The target is a bacterial DUF2384 domain-containing protein.

Target sequence: MLETREVPIYKNHELDFSKIRKFIGIQQDDLAFLIDVSPSTLRNKKISVETRTKATPIVKIIHHLWELSGHDESKARRWLREPKERLLGLTPIEFMQINPKINTPIIEEDLRKQLYGEAMGV

Starting nanobody sequence: QVQLVESGGGLVQAGDSLRLSCAASGRTSRIFAMAWFRQAPGKEREFVAAIRRFSDRTYYADSVRGRFTISKDNAKNTVNLRMNSLKSEDTAIYYCAAQSILYGYVTERESDYDYWGQGTQVTVSS

Modelled complex:
């Protein structure tokens, strides 16, 4: 029996930024830009609490995509890389890269609403 | 502040294959797409192929569709152009170019590309 269906971005129950980069399908410098840290910060063996806090919106997006995809990493990665009509032809990654501070929370909120927000009162 | 360096050019025979590479360095997180252009002697520079950096979408000029394949290497920050069934008409200097993330679509207009390499010569003899 398989043990867990946990999102494959943890090592020993801690965030692993190499696994985050691989899940999304981007380079380390791109991830550094998305979470507003220097590239050298992500090359350090020890990752600070501040850096992990800055990564929270990206981590939430990954968790939402994991659940929405039925625990299929390839489907989650593909969603991030497909042009979206509602993003005027941009992919979600491109949209976030344009202005990570503003646009990353927009993607996170949209996915969270897709996953949980249909419980509207009527 | 993006530098582009092409490699892989050379002299080949008609019908041969050749692989060009373009390595990008600097602030590459702001790049939307990378493209190949070429310029034959006495001709204007023309679009060959492009690939979006944050998707798998690729684009080709009609003259090379089906013969050339553009791809990227996630580990090396490089873009490759595999050129099969080469013709004498493919003889040109091949340039790597990059568009800023501020564009929302791939364009074939050379004036819309912000960064350029120095070019690599491809000569197809017959």
């Amino acid at each position: 029996m398989l043990e867990t269906r946990e999102v494959p971005i943890y090592k020993n129950h801690e965030l692993d930024f190499s696994k985050i980069r691989k899940f999304i399908g981007i380079q380390q410098d791109d991830l550094a830009f998305l979470i507003d840290v220097s590239p050298s910060t992500l090359r350090n063996k020890k990752i600070s609490v501040e850096t992990r806090t800055k990564a929270t919106p990206i981590v939430k997006i990954i968790h939402h995509l994991w659940e929405l995809s039925g625990h299929d990493e390839s489907k989650a990665r593909r969603w991030l890389r497909e042009p979206k009509e509602r993003l005027l032809g941009l992919t979600p990654i491109e949209f976030m890269q344009i202005n990570p501070k503003i646009n990353t929370p927009i993607i996170e909120e949209d996915l969270r609403k897709q996953l949980y927000g249909e419980a509207m009162g009527v | 502040q993006v530098q582009l360096v092409e490699s892989g050019g050379g002299l080949v025979q008609a019908g041969d294959s050749l692989r060009l590479s373009c390595a990008a360095s600097g602030r590459t997180s702001r790049i939307f797409a990378m493209a190949w252009f070429r310029q034959a002697p006495g001709k204007e520079r023309e679009f060959v192929a492009a690939i979006r950096r944050f998707s798998d979408r690729t684009y080709y000029a009609d003259s090379v569709r089906g013969r050339f394949t553009i791809s990227k290497d996630n580990a090396k920050n490089t873009v490759n152009l595999r050129m099969n069934s080469l013709k004498s008409e493919d003889t040109a200097i091949y340039y790597c170019a990059a568009q800023s993330i501020l564009y929302g679509y791939v364009t074939e207009r050379e004036s819309d590309y912000d960064y350029w390499g120095q070019g690599t010569q491809v000569t197809v003899s017959s």

All structures and outcomes here are computed predictions, and no binding has been measured.

The first mutant, F32Y, ranks far worse than the starting design. The binder's Phe32, in the CDR1 loop, rests against the target's Glu94, whereas the tyrosine version cannot be placed reliably on the target. Tyrosine adds only a hydroxyl, which may lack room or a hydrogen-bond partner here.

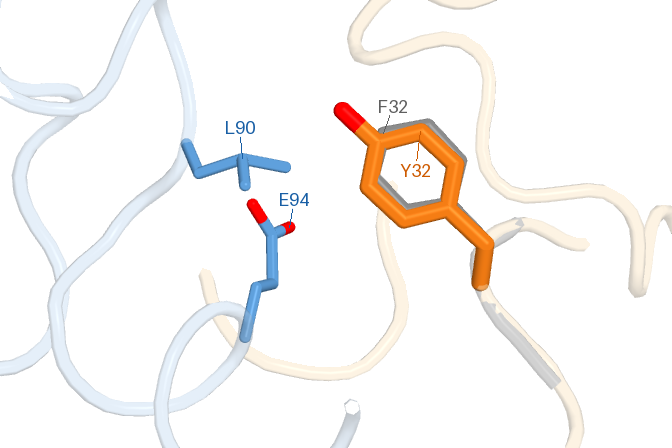
F32Y is overlaid on the earlier pose near target Leu90 and Glu94, with the old side chain gray, the new one orange and target residues blue. These views use one predicted model apiece and draw its polar contacts as dashes; some don't hold up in repeat predictions, and the text doesn't count them.

S100E is predicted to impair binding severely. The binder's Ser100, in CDR3, has no consistent contact with the target, yet glutamate leaves the binding mode uncertain. No lost contact explains this result.

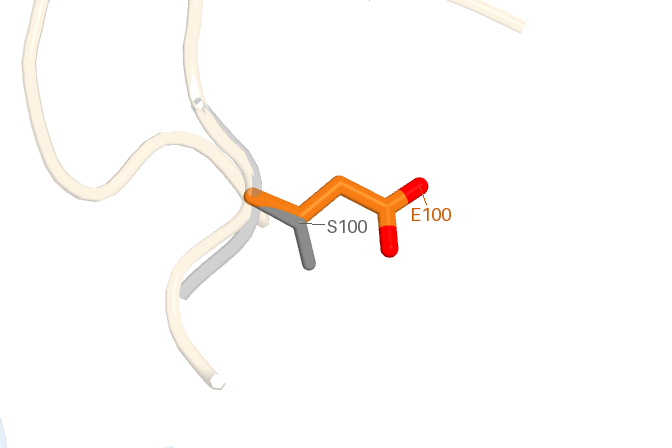
S100E is overlaid on the earlier pose, with no target residue near enough to draw.

With R52E, the modelled interface deteriorates sharply. The binder's Arg52, in CDR2, forms a salt bridge with target Glu94 and a hydrogen bond to the backbone of target Gly89. Glutamate can replace neither interaction and would bring two negative charges together, which probably explains why no dependable complex emerges.

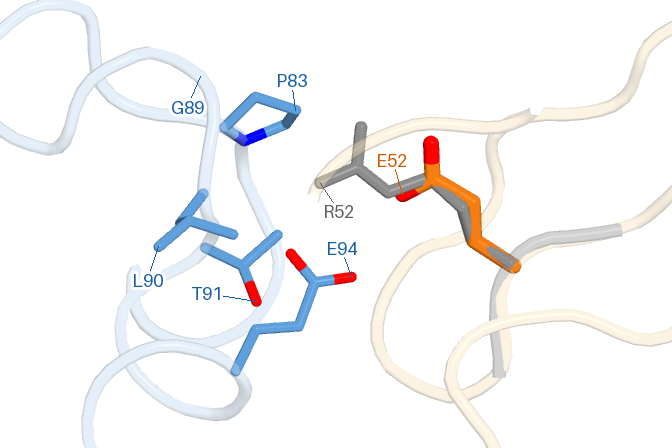
R52E is superimposed on the earlier pose beside target Gly89, Leu90 and Glu94.

S29F+F54I is far inferior by the score. In the starting design, binder Ser29 lies against target Phe33, while binder Phe54 spreads across target Ile26, Asp30, Ile93, Glu94 and Gln97. The mutant has no well-defined placement. Losing the broad aromatic ring may matter, but the effects of the two changes cannot be separated.

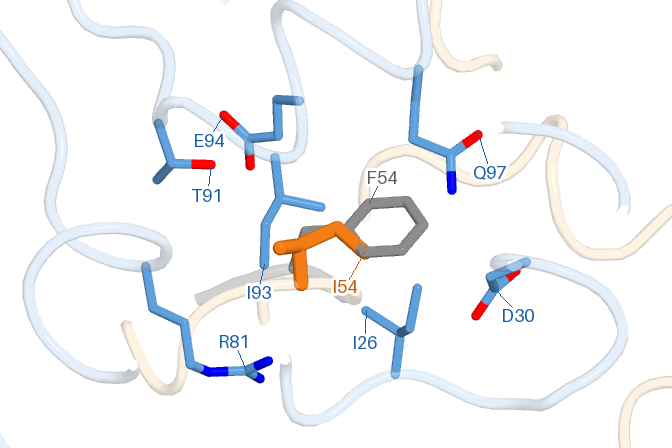
F54I is overlaid on the earlier pose among target Ile26, Asp30, Ile93, Glu94 and Gln97.

F54I+Y103L ranks worse than the starting design. It again removes the binder's Phe54 ring, this time along with Tyr103, a CDR3 residue with no regular target partner. The resulting complex is too uncertain for its contacts to be read, and neither change can be blamed alone.

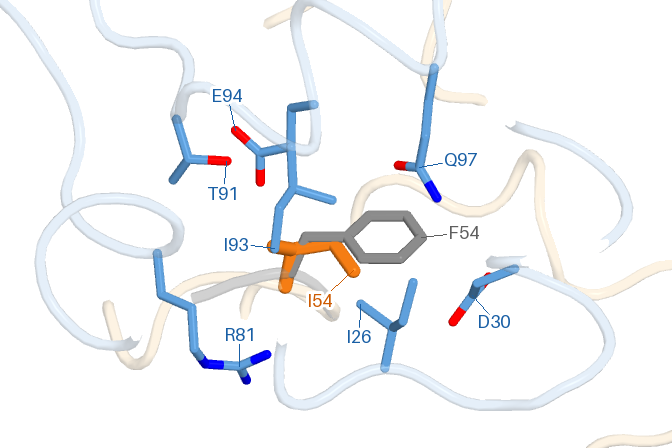
F54I is shown with nearby target residues, including Arg81, Thr91, Ile93 and Glu94.

R52Q is predicted to be strongly deleterious. Glutamine can donate hydrogen bonds, but it is shorter than arginine and cannot form the salt bridge to target Glu94. The binder again finds no reliable position, which suggests that losing arginine is costly even when no repelling charge takes its place.

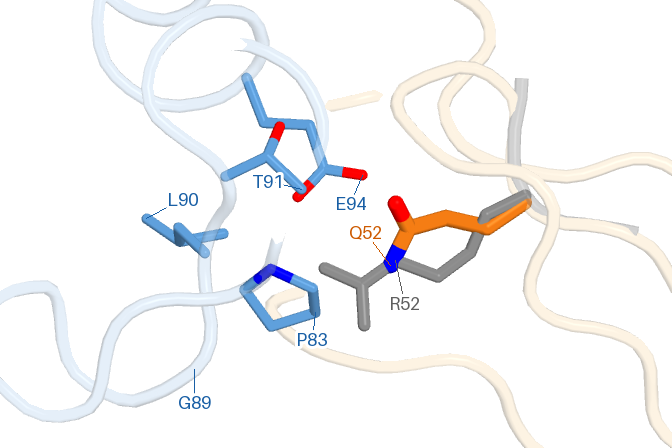
R52Q is laid over the earlier pose near target Gly89, Thr91 and Glu94.

The triple mutant R52K+F54G+G104N ranks much worse. Lysine keeps the charge facing target Glu94 but lacks arginine's guanidinium group, glycine removes the whole side chain at binder position 54, and asparagine adds bulk where binder Gly104 grazes target Leu90. Any of these could contribute to the poorly defined complex.

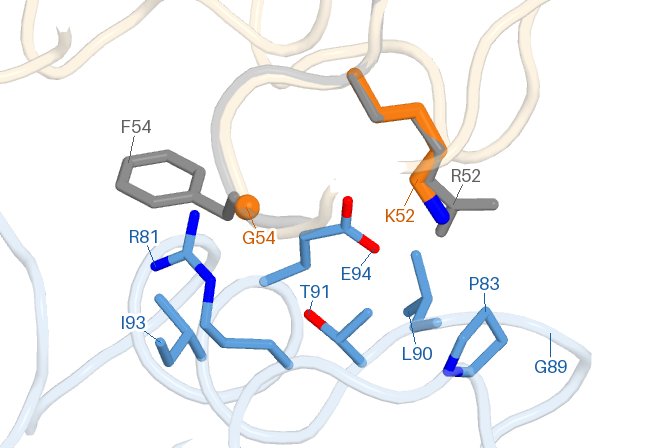
F54G and R52K are overlaid on the earlier pose near target Arg81, Gly89, Ile93 and Glu94.

F54N is predicted to impair binding greatly, so the starting design remains the current lead. A small polar amide replaces the ring that touches target Ile26 and Ile93, and no trustworthy arrangement is found. This isolated change suggests that the patch prefers a nonpolar partner.

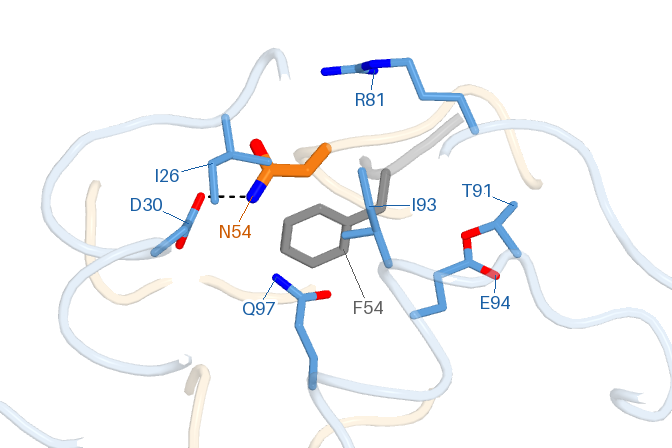
F54N is shown among target Ile26, Asp30, Ile93, Glu94 and Gln97.

With F54I+R57E, the modelled interface improves, and this mutant becomes the current lead. The binder's Ile54 retains contact with target Ile93 and Glu94, gives up Ile26, Asp30 and Gln97, and gains packing against Thr91 and a backbone hydrogen bond to Arg81. Binder Ser55 now meets target Pro83, which binder residue 57 only brushes, before and after.

F54I has also appeared in two inferior mutants, so its value seems to depend on the accompanying changes. Glu57 might make the arginine-rich CDR2 more compatible with the region around target Arg81, but no direct contact shows this, and the credit belongs to the pair.

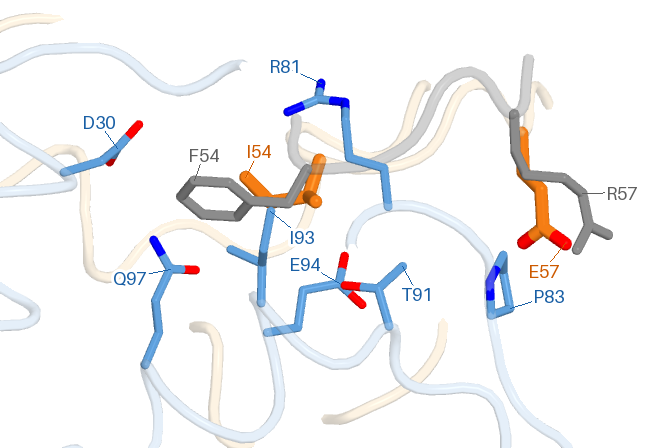
F54I and R57E are shown near target Arg81, Pro83, Thr91, Ile93 and Glu94.

S29W+S55D+I101F ranks far worse than the current lead. In that lead, binder Ser29 touches target Phe33 and hydrogen-bonds to Asp30 and the backbone of Asp29. Binder Ser55 sits against target Pro83, and binder Ile101 against target Glu94 and Ile98. The mutant cannot be positioned with confidence, perhaps because two bulky aromatic groups and a new charge are more than these occupied sites can accommodate.

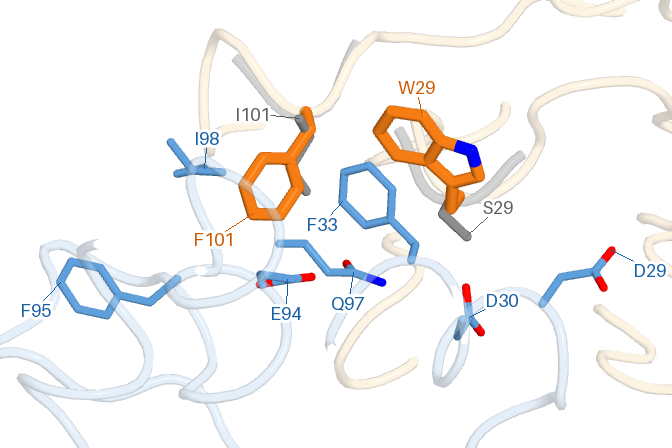
S29W and I101F are overlaid on the earlier pose near target Asp30, Phe33, Glu94 and Ile98.

S29F+L102K+D114N is superior by the score, and all three changes are carried forward. The binder's Phe29 trades serine's hydrogen bonds for packing against target Asp30 while keeping contact with Phe33. Binder residues 102 and 114 have no persistent target contact in either form. Elsewhere, binder Ile101 shifts from target Glu94 to Gln97, and binder Lys72 is no longer close to the like-charged target Arg81.

Aromatic packing on target Phe33 is a plausible source of the gain, though it is not isolated. Notice that the current lead now contains S29F+F54I, a pair that fares very poorly on the starting background.

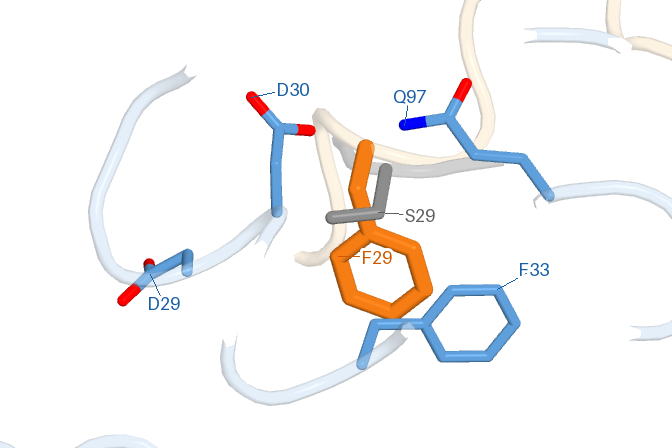
S29F is shown beside target Asp29, Asp30, Phe33 and Gln97.

I101V is predicted to be roughly neutral and is not kept. Valine, one carbon smaller, holds the contact with target Ile98 but loses Gln97, and binder Lys72 returns to the vicinity of target Arg81. Neither difference appears to carry much weight.

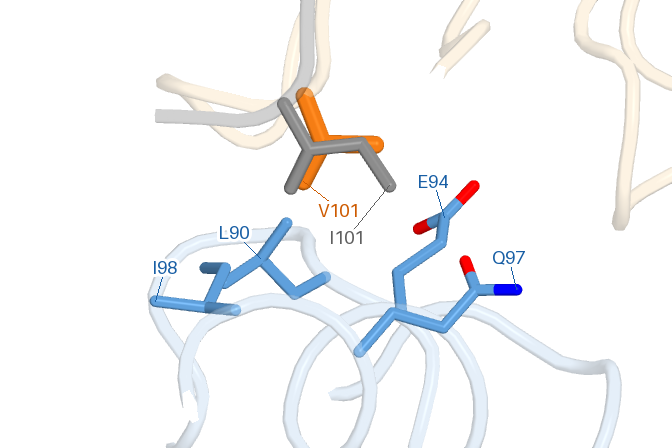
I101V is shown with target Leu90, Glu94, Gln97 and Ile98.

R52K alone is predicted to be highly deleterious. The positive charge survives, yet the complex loses its definition. Arginine's longer reach and flat, branched head probably let it engage target Glu94 and the Gly89 backbone together, which lysine would struggle to do.

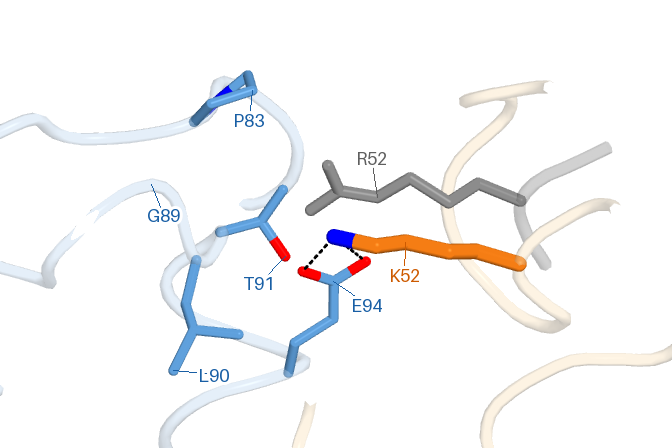
R52K is shown near target Pro83, Gly89 and Glu94.

The modelled interface deteriorates markedly with S55E+K102S. In the current lead, binder Ser55 only skims target Arg81, Pro83, Thr91 and Glu94. Glu55 presses against Pro83 and Thr91, while binder Ile54 loses its own contact with Thr91. Binder Ser102 grazes target Ile98, and binder Phe32 and Ile101 pick up target Leu90 and Glu94, respectively. Added contacts therefore need not mean a better design. A carboxylate near target Glu94 may be costly, although the loss of binder Lys102 could also contribute.

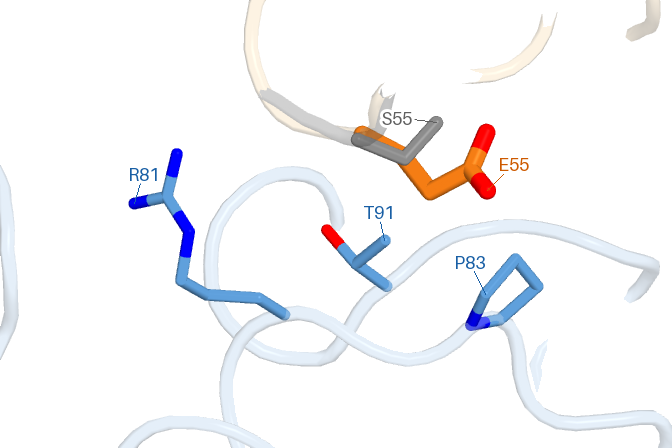
S55E is shown beside target Arg81, Pro83 and Thr91.

F29L+R52K is much inferior by the score. Leucine replaces the ring lying against target Asp30 and Phe33, lysine replaces the arginine linking target Gly89 and Glu94, and no clear binding mode remains. Since R52K is very damaging by itself, this mutant says little about leucine at position 29.

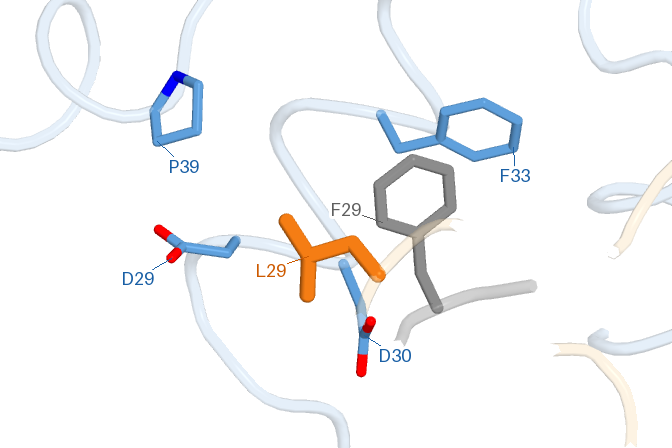
F29L is shown with target Asp29, Asp30, Phe33 and Pro39.

Y103L is predicted to improve binding and is kept. Whereas the binder's Tyr103 has no stable target contact, Leu103 lightly touches target Leu90. A smaller aliphatic side chain may settle more easily beside that leucine, but so faint a contact hardly explains the gain. The same change ranks worse when paired with F54I on the starting design, so a combined result can conceal a useful change.

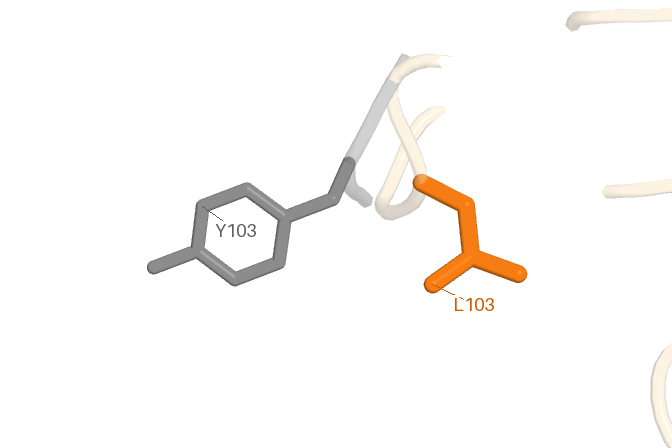
Y103L is shown in close-up, with no target residue within drawing range.

The best design overall is S29F+F54I+R57E+L102K+Y103L+D114N, which ranks far better than the starting design and has a confidently predicted interface.

Final sequence: QVQLVESGGGLVQAGDSLRLSCAASGRTFRIFAMAWFRQAPGKEREFVAAIRRISDETYYADSVRGRFTISKDNAKNTVNLRMNSLKSEDTAIYYCAAQSIKLGYVTERESDYNYWGQGTQVTVSS

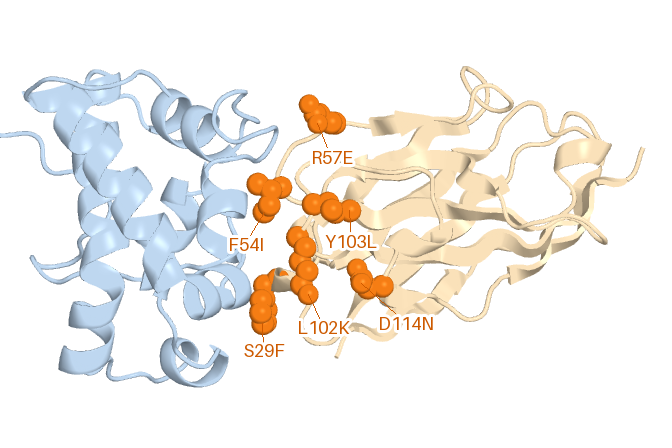
The whole final complex is shown with the target pale blue, the binder pale orange and the side chains that differ from the start as orange spheres.

The predictions favor a binder anchored by CDR2. The clearest preference is for arginine at position 52, linking target Glu94 and the Gly89 backbone. Beside it, binder Arg53 forms a salt bridge with target Asp30, though no mutant tests it. Position 54 appears to need a hydrophobic side chain: isoleucine, accompanied by Glu57, lies against target Arg81, Thr91, Ile93 and Glu94 and makes a backbone hydrogen bond to Arg81. A small serine at position 55 fits against target Pro83.

Around this core, the favored design sets Phe29 against target Asp29, Asp30 and Phe33, and Phe32 against target Leu90 and Glu94. Isoleucine or valine at binder position 101 covers target Ile98, and leucine is preferred to tyrosine at 103. The binder's framework residues Asn74 and Asn77 add hydrogen bonds to target Gln27.

On the binder, the predictions argue against replacing Arg52, even with lysine, and against tyrosine at 32, asparagine at 54 and glutamate at 100. Acidic residues at 55, tryptophan at 29 and phenylalanine at 101 also warrant caution, although the evidence against them comes only from combined changes.